# Designing a minibinder for YopX

The target is the YopX protein from Prevotella sp. tc2-28.

Target sequence: MAMGKRTQMNMEWKFRGWDATGNKGWVYGDLVHNQKITKTGLEPRVMVGGYEVVPESVGLWTGRKDSNGKDIFVGDILRDAWDLVNEVIWDDDAAGVYLYYKDIYSTFMDKEYEHMEIIGNNFLNKELLDNE

Starting binder sequence: QRIIFSGKAGPLKKFIVAAAKHGDDEEFAKQYLRTFEKAAQNPEKFETFKKKIKFLDDEYKDLLLELLEEAKEEGVKGVDRLIEALKEVM

Predicted starting complex, target first:
Amino acid sequence: MAMGKRTQMNMEWKFRGWDATGNKGWVYGDLVHNQKITKTGLEPRVMVGGYEVVPESVGLWTGRKDSNGKDIFVGDILRDAWDLVNEVIWDDDAAGVYLYYKDIYSTFMDKEYEHMEIIGNNFLNKELLDNE
Amino acid sequence: QRIIFSGKAGPLKKFIVAAAKHGDDEEFAKQYLRTFEKAAQNPEKFETFKKKIKFLDDEYKDLLLELLEEAKEEGVKGVDRLIEALKEVM
Repeated sequence: MAMGKRTQMNMEWKFRGWDATGNKGWVYGDLVHNQKITKTGLEPRVMVGGYEVVPESVGLWTGRKDSNGKDIFVGDILRDAWDLVNEVIWDDDAAGVYLYYKDIYSTFMDKEYEHMEIIGNNFLNKELLDNE
Repeated sequence: QRIIFSGKAGPLKKFIVAAAKHGDDEEFAKQYLRTFEKAAQNPEKFETFKKKIKFLDDEYKDLLLELLEEAKEEGVKGVDRLIEALKEVM
């Protein structure tokens, strides 16, 4: 057993979110739930990387890359070697990240995502999941 | 209800289960017949197929064989290569 790999987490992780107030598209960084002051009082807001984002667009960085070296986020849609369209999900029951297809789950531990290609995400390309 | 796969053949197991569960959907059936055709004809996909079938349990090997024989009956080109490869590890 290699010392250091199990006794200390050195995590560089981030979130993505879709800029709600400008034309920046995807923004990246720390996820913050705070409030903004408006004429009518305090309103909740979700921020990523210092930008207000559409809450439904927020996705956790998995720390893993697809076959093209692109960073995989929760919410991404990956096509596997057998042409199945998988959604990267957070599964509350397992408290973990899975590849999901029609009630069939795959773990990230086997690294099969390295042989899959990101083809979209559940915010911009939800139609890719409509066959379920 | 919830099916969880892991290991080197996880995606292939997922594909086999999907084909068994959704085989009566005409559009989906055409999709996985074409996937078999690609595996038979594309050298990289064929090598991947040969690697991954070694990690299937006997139950999955039997089910895959049934699916491949059905694909052969439907006229999928080159599927005999896949069947021969599978029988070598059965």

Nothing here is measured experimentally: all structures and binding effects are computational predictions.

## The first helix

Is this binder improved by Pro11Leu?

Prediction: It appears not; binding worsens greatly. Pro11, in the binder's first helix, rests against target Glu112. With leucine, the complex cannot be modelled reliably. A bulky hydrocarbon may be a poor neighbour for that carboxylate. The starting sequence remains the best design so far.

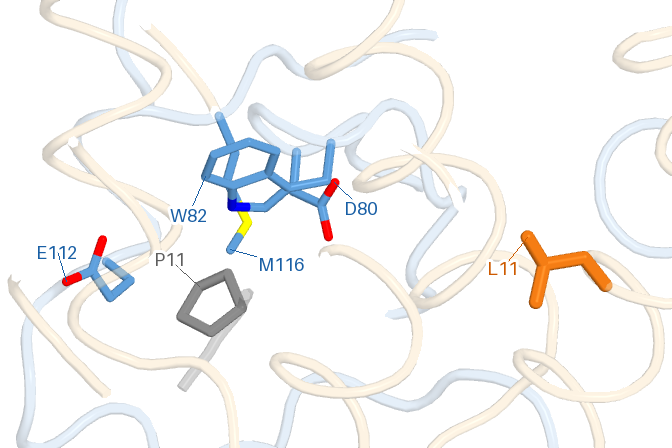
Pro11Leu, laid onto the earlier design's pose near target Asp80, Trp82 and Glu112, with the old side chain gray, the new one orange and target residues blue. Each close-up shows one of several predicted models, with close polar atoms joined by dashes; only those that persist from model to model count as bonds in the text.

Are Ile4Val, Lys14Ala and Ala39Val together likely to harm binding?

Prediction: Yes, they are likely harmful, and no dependable pose emerges. Ile4, on the binder's first strand, touches target Tyr105. Lys14, in the first helix, lies along target Leu84 and Ile104 and hydrogen-bonds to Asn86 and Ser106. Ala39, in the second helix, makes no lasting contact. Alanine cannot replace lysine's hydrogen bonds, but this design does not separate the three changes.

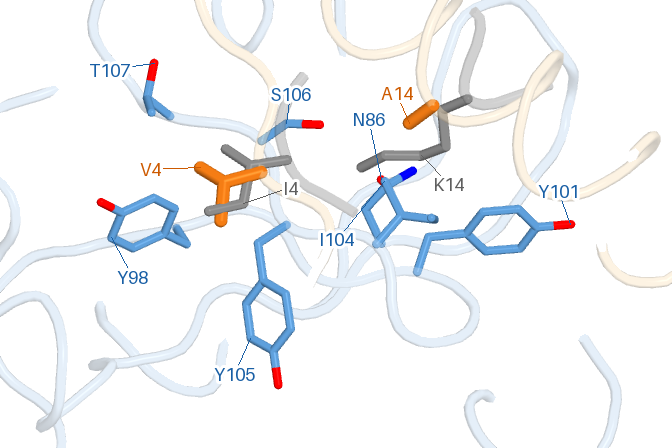
Lys14Ala and Ile4Val, with target Asn86, Ile104, Tyr105 and Ser106.

Which word fits the Lys14Arg variant's binding: stronger or weaker?

Prediction: Weaker, with the binder's placement left uncertain. Arginine keeps the positive charge, so charge alone seems insufficient. Its broad, flat tip may fit poorly where lysine's compact amino group reaches target Asn86 and Ser106.

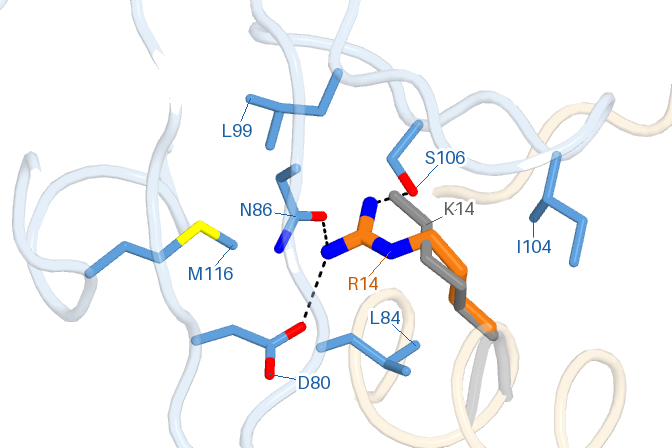
Lys14Arg, with target Leu84, Asn86, Ile104 and Ser106.

Is Leu12Asp a gain-of-affinity substitution?

Prediction: No, it sharply reduces affinity. Leu12, in the first helix, lies against the aromatic ring of target Trp82. The aspartate variant has no trustworthy pose, probably because a short, charged side chain cannot supply leucine's hydrophobic surface.

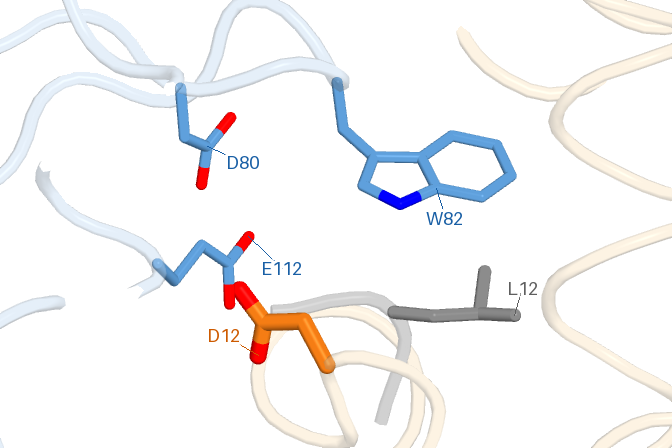
Leu12Asp, with target Asp80, Trp82 and Glu112.

Is this binder improved by Pro11Ser?

Prediction: It appears so, by a wide margin. Where proline only leans on target Glu112, serine hydrogen-bonds to it through both side chain and backbone. It also bonds to target Trp82 and touches Asp80. Binder Gly10 gains a backbone hydrogen bond to Glu112, and binder Thr35 bonds to the backbone of Trp82.

Proline lacks a backbone NH, but leucine has one and fares poorly, so serine's small size and hydroxyl probably matter too. This becomes the best design so far.

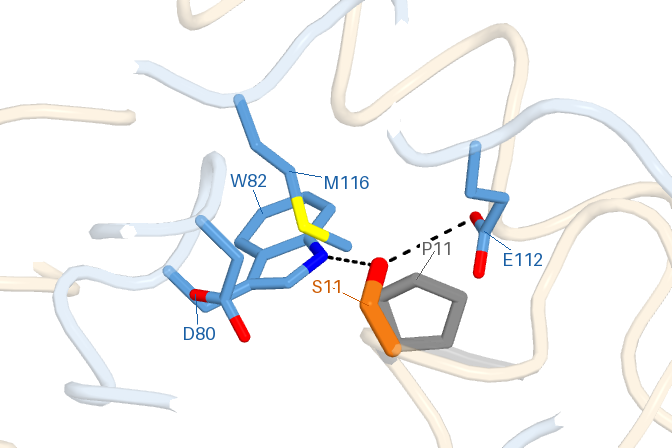
Pro11Ser, with target Asp80, Trp82 and Glu112.

## The paired strand and the helices beside it

Is Ile3His likely to harm binding?

Prediction: Yes, it is likely harmful. Both residues, on the binder's first strand, touch target Ile104 and pair backbone to backbone with Tyr105, so the contacts do not explain the decline. The more polar histidine may simply suit Ile104 less well.

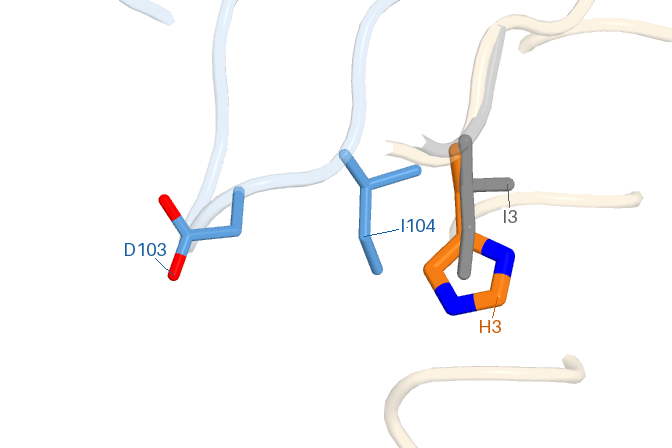
Ile3His, with target Asp103 and Ile104.

With Phe5Leu, His22Ile and Phe49Lys together, is binding stronger or weaker?

Prediction: Much weaker, and no convincing complex forms. Binder Phe5 touches target Ile104 and pairs with the backbone of Tyr105 and Thr107. His22, in the first helix, meets target Lys102, while Phe49, in the third, rests on Trp82. Replacing that ring with a charged chain is a plausible cause, though it is not tested alone.

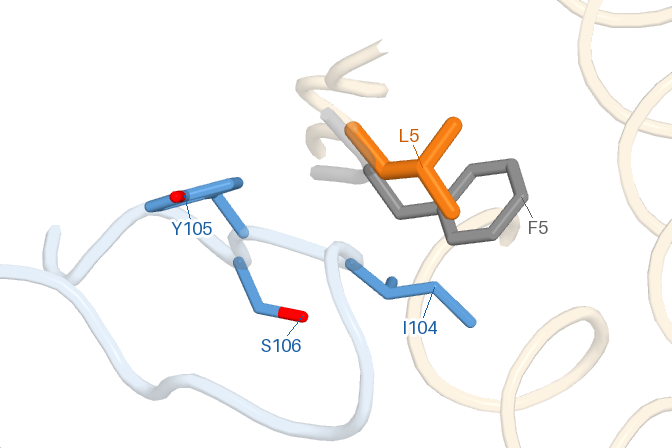
Phe5Leu, with target Ile104, Tyr105 and Ser106.

Is Arg2Gln a gain-of-affinity substitution?

Prediction: No, it reduces affinity. Arg2, just before the binder's strand, forms salt bridges with target Asp91 and Asp93 and lies against Tyr105. Glutamine still touches Tyr105 and adds a hydrogen bond to it, but loses the salt bridges. This acidic patch seems to prefer a positive partner.

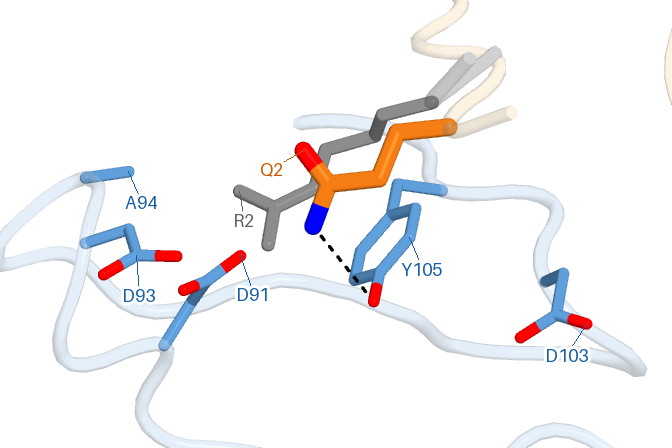
Arg2Gln, with target Asp91, Asp93 and Tyr105.

Is this binder improved by Phe5Leu alone?

Prediction: It appears not; binding is about the same. Leucine preserves the contact with target Ile104 and the backbone pairing with Tyr105 and Thr107. Binder Ile4 loses touch with Tyr105, and Gly7 and Gly10 lose backbone bonds to target Asp110 and Glu112, at little apparent cost. The change is not kept, but it suggests that the earlier triple change owes its decline to His22Ile, Phe49Lys or the combination.

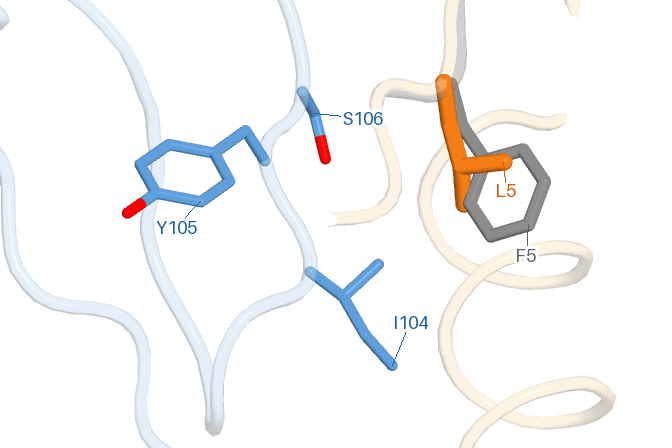
Phe5Leu, with target Ile104, Tyr105 and Ser106.

Are Arg2Gln, Lys14Arg and Lys21Arg together likely to harm binding?

Prediction: Yes, severely, leaving no reliable pose. Glutamine cannot form Arg2's salt bridges. Arginine replaces a lysine at 14 that, in the best design so far, also touches target Tyr101 and bonds to the backbone of Leu99. Both changes are unfavorable singly, so their costs may add. Lys21, in the first helix, has no stable target contact, and its share is unknown.

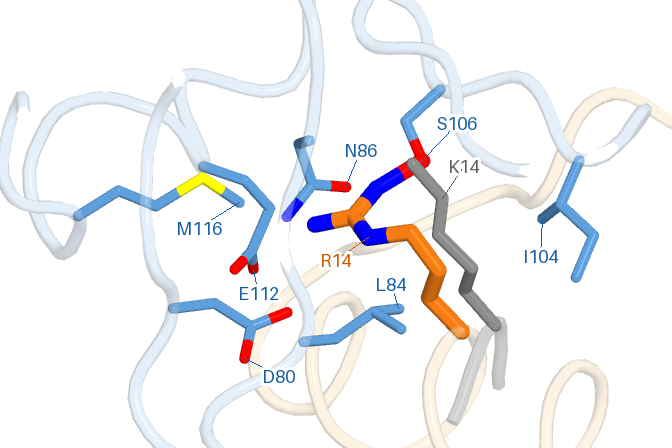
Lys14Arg, with target Leu84, Asn86, Ile104 and Ser106.

## Around target Trp82 and Glu112

Which word fits the Thr35Tyr variant's binding: stronger or weaker?

Prediction: Weaker, by a lot. Thr35, in the binder's second helix, nestles against target Trp82 and hydrogen-bonds to its backbone and to Asp83. The tyrosine variant cannot be placed with confidence. Tyrosine also has a hydroxyl, but carries it beyond a large ring that probably does not fit here.

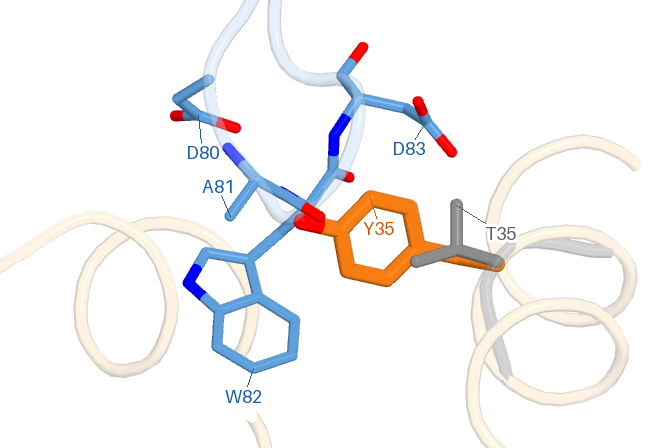
Thr35Tyr, laid onto the earlier design's pose near target Trp82 and Asp83.

Do Phe5Val, Ala9Leu and Lys45Arg together give a gain in affinity?

Prediction: No, they reduce it. Val5 still pairs with target Tyr105 but loses Ile104 and the backbone bond to Thr107. The contacts of binder Ile4, Gly7 and Gly10 also lapse. Loop position 9 only grazes target Glu112 with either residue.

In the third helix, Arg45 bonds to the backbone of target Ala81, which lysine only brushes, and forms a salt bridge with Asp83. Binder Phe28 gains contact with target Tyr101. These gains apparently do not compensate. Valine may be too short at 5, though its effect is not isolated.

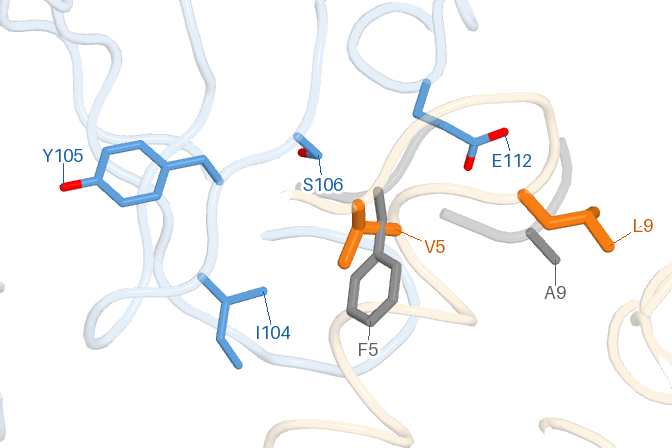
Phe5Val and Ala9Leu, with target Ile104, Tyr105 and Glu112.

Is this binder improved by Leu12Val?

Prediction: It appears not; binding worsens greatly. Valine still touches target Trp82, but binder Ser11 loses its hydrogen bond to that residue, and both Gly10 and Ser11 lose backbone bonds to Glu112. New contacts from binder Phe28 to target Lys102, Ala39 to Trp82 and Lys45 to Asp83 do not offset this. The shorter side chain may seat the helix differently.

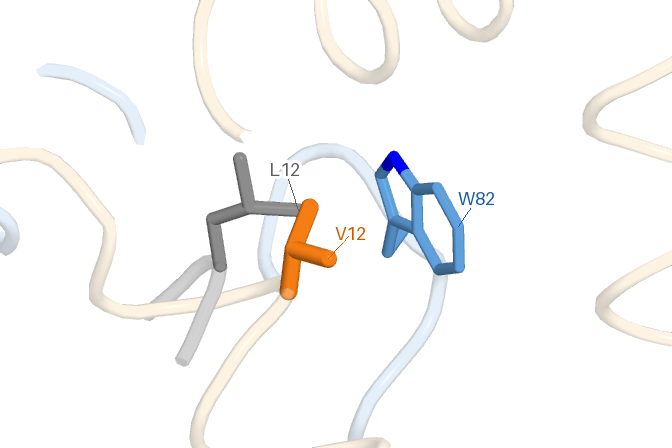
Leu12Val, with target Trp82.

Is Leu12Met likely to harm binding?

Prediction: Yes, considerably. Methionine also reaches target Trp82, yet binder Ser11 loses its bond to Trp82 and its contact with Asp80, and binder Thr48 slips off Trp82. Taken with aspartate and valine, this suggests that the site needs leucine's particular shape as well as its hydrophobicity.

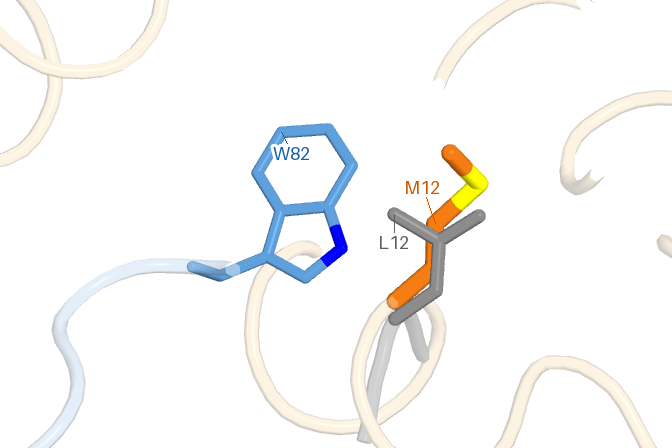
Leu12Met, with target Trp82.

Which word fits the Lys8Pro variant's binding: stronger or weaker?

Prediction: Stronger. Position 8 lies in the loop between the binder's strand and first helix, and both residues only skim target Asp110 and Glu112. The contacts offer no explanation, though proline may stiffen the loop in a useful shape. This is now the best design so far, carrying Pro8 and Ser11.

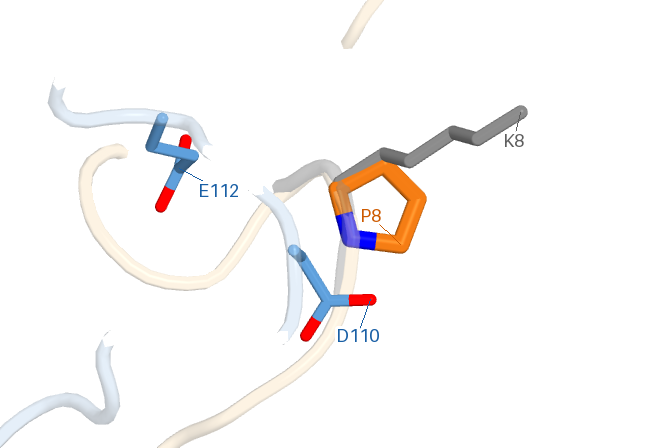
Lys8Pro, with target Asp110 and Glu112.

## Along target residues 98 to 107

Do Ile4Tyr, Phe5Leu and Gly10Ser together give a gain in affinity?

Prediction: Yes, affinity improves. Tyr4 keeps isoleucine's contact with target Tyr105, extends to Tyr98 and hydrogen-bonds to Asp91. Leu5 retains phenylalanine's contacts, and binder Ile3 gains backbone pairing with target Asp103. Ser10, at the start of the first helix, gives up glycine's backbone bond to Glu112 and only brushes the target. Binder Ser6 loses contact with target Thr107, and Ser11 loses its bond to Trp82, which therefore seems dispensable.

Tyrosine's ring and hydroxyl suit this aromatic and acidic patch, making it a plausible source of the gain, but it is not tested alone. All three changes join the best design so far.

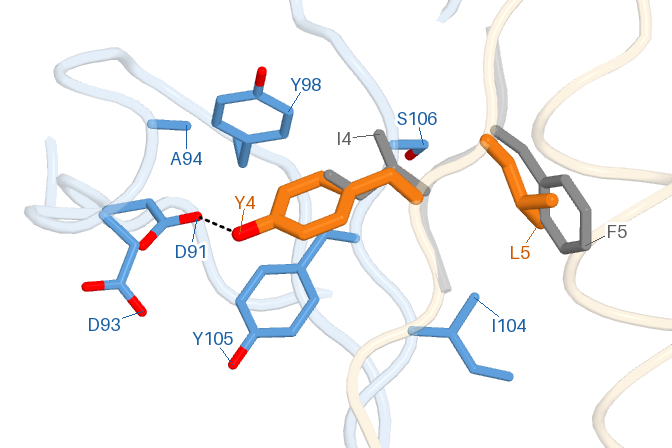
Phe5Leu and Ile4Tyr, with target Asp91, Tyr98, Ile104 and Tyr105.

Is this binder improved by His22Tyr?

Prediction: It appears not; little changes. Tyrosine keeps histidine's contact with target Lys102 and adds a hydrogen bond to its backbone. That bond may merely replace one to water. His22 stays.

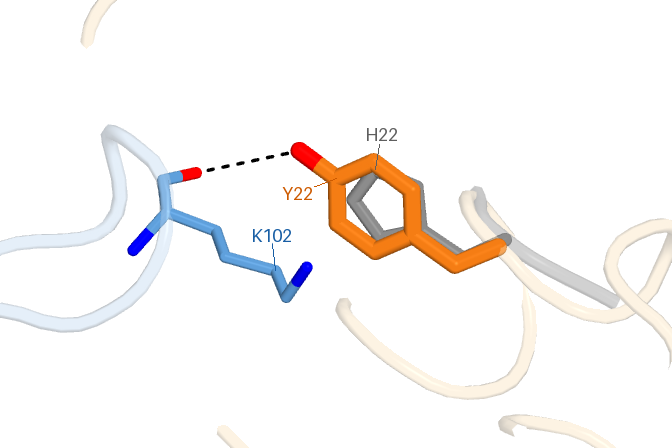
His22Tyr, with target Lys102.

Is Lys14Ala alone likely to harm binding?

Prediction: Yes, it is likely harmful. Alanine loses the hydrogen bonds to target Asn86, Ser106 and the Leu99 backbone, leaves Tyr101, and scarcely reaches Leu84 or Ile104. Binder Ile3 also loses Ile104, although Ser11 regains its bond to Trp82. Since arginine is unfavorable too, lysine's slender chain and compact charged tip both seem to matter, and it stays.

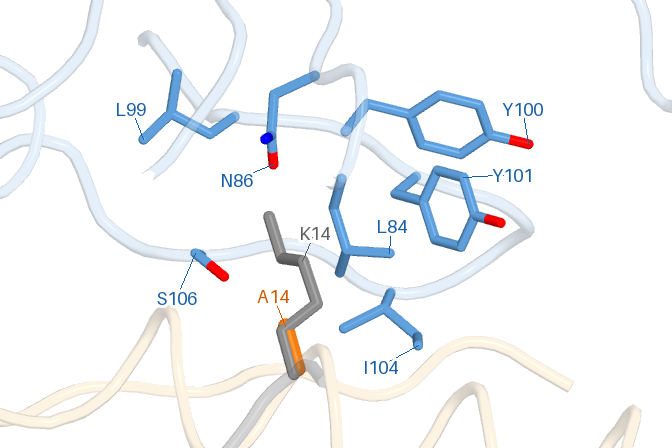
Lys14Ala, with target Leu84, Asn86, Leu99, Tyr101, Ile104 and Ser106.

Which word fits the Gln1Ser variant's binding: stronger or weaker?

Prediction: Neither; it is about equal. At the binder's N-terminus, both residues make only glancing contact with target Asp103, so there is probably little to gain or lose. The change is not kept.

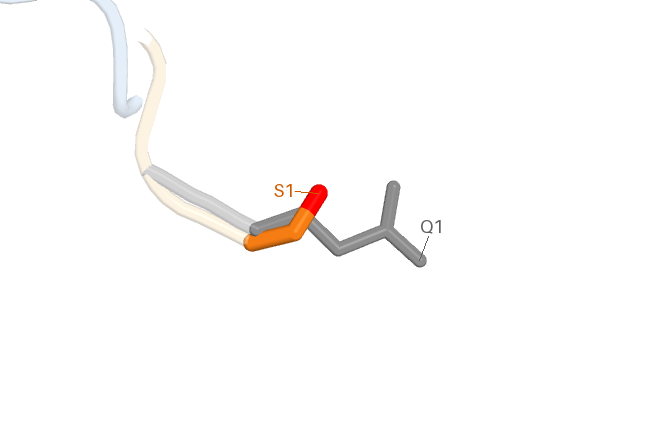
Gln1Ser, with no target residue close enough to be drawn.

## What the target wants

The best design overall carries Ile4Tyr, Phe5Leu, Lys8Pro, Gly10Ser and Pro11Ser. Its interface is modelled with confidence, and it is predicted to bind far better than the start.

Final binder sequence: QRIYLSGPASSLKKFIVAAAKHGDDEEFAKQYLRTFEKAAQNPEKFETFKKKIKFLDDEYKDLLLELLEEAKEEGVKGVDRLIEALKEVM

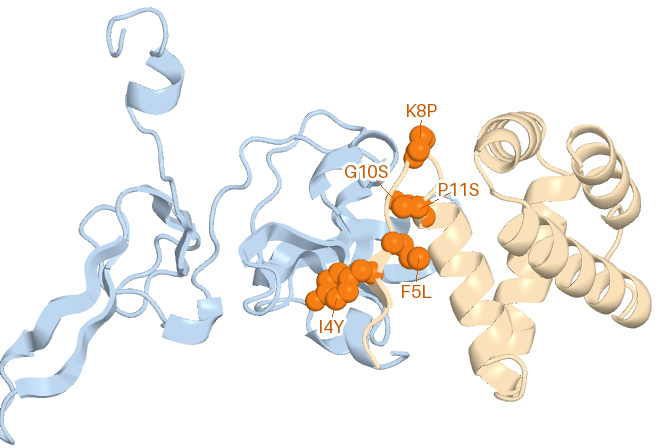
The whole final complex, with the target pale blue, the binder pale orange and side chains that differ from the start as orange spheres.

The predictions favor a binder strand that pairs with the backbone of target Asp103, Tyr105 and Thr107. Hydrophobic residues should face target Ile104: isoleucine at binder position 3, and leucine or phenylalanine at 5. Arg2 supplies a positive charge for target Asp91 and Asp93, and Pro8 suits the loop after the strand. Tyr4 reaches target Asp91, Tyr98 and Tyr105, though its support comes from a combined change.

In the helices, the predictions favor a small polar serine at 11 for target Glu112, and lysine at 14 to cross Leu84 and Ile104 and bond to Asn86 and Ser106. Target Trp82 is best served by leucine at binder position 12 and compact threonine at 35. Binder Phe15, Thr48, Phe49 and Lys52 also surround it, and Lys38 and Lys52 form salt bridges with target Asp83 and Glu112, but none of these is tested singly.

The predictions argue against bulk at binder positions 11 and 35, losing the charge at 2, histidine at 3, and even conservative replacements of Leu12 or Lys14. Positions 1 and 22 tolerate the single changes tried, without predicted benefit.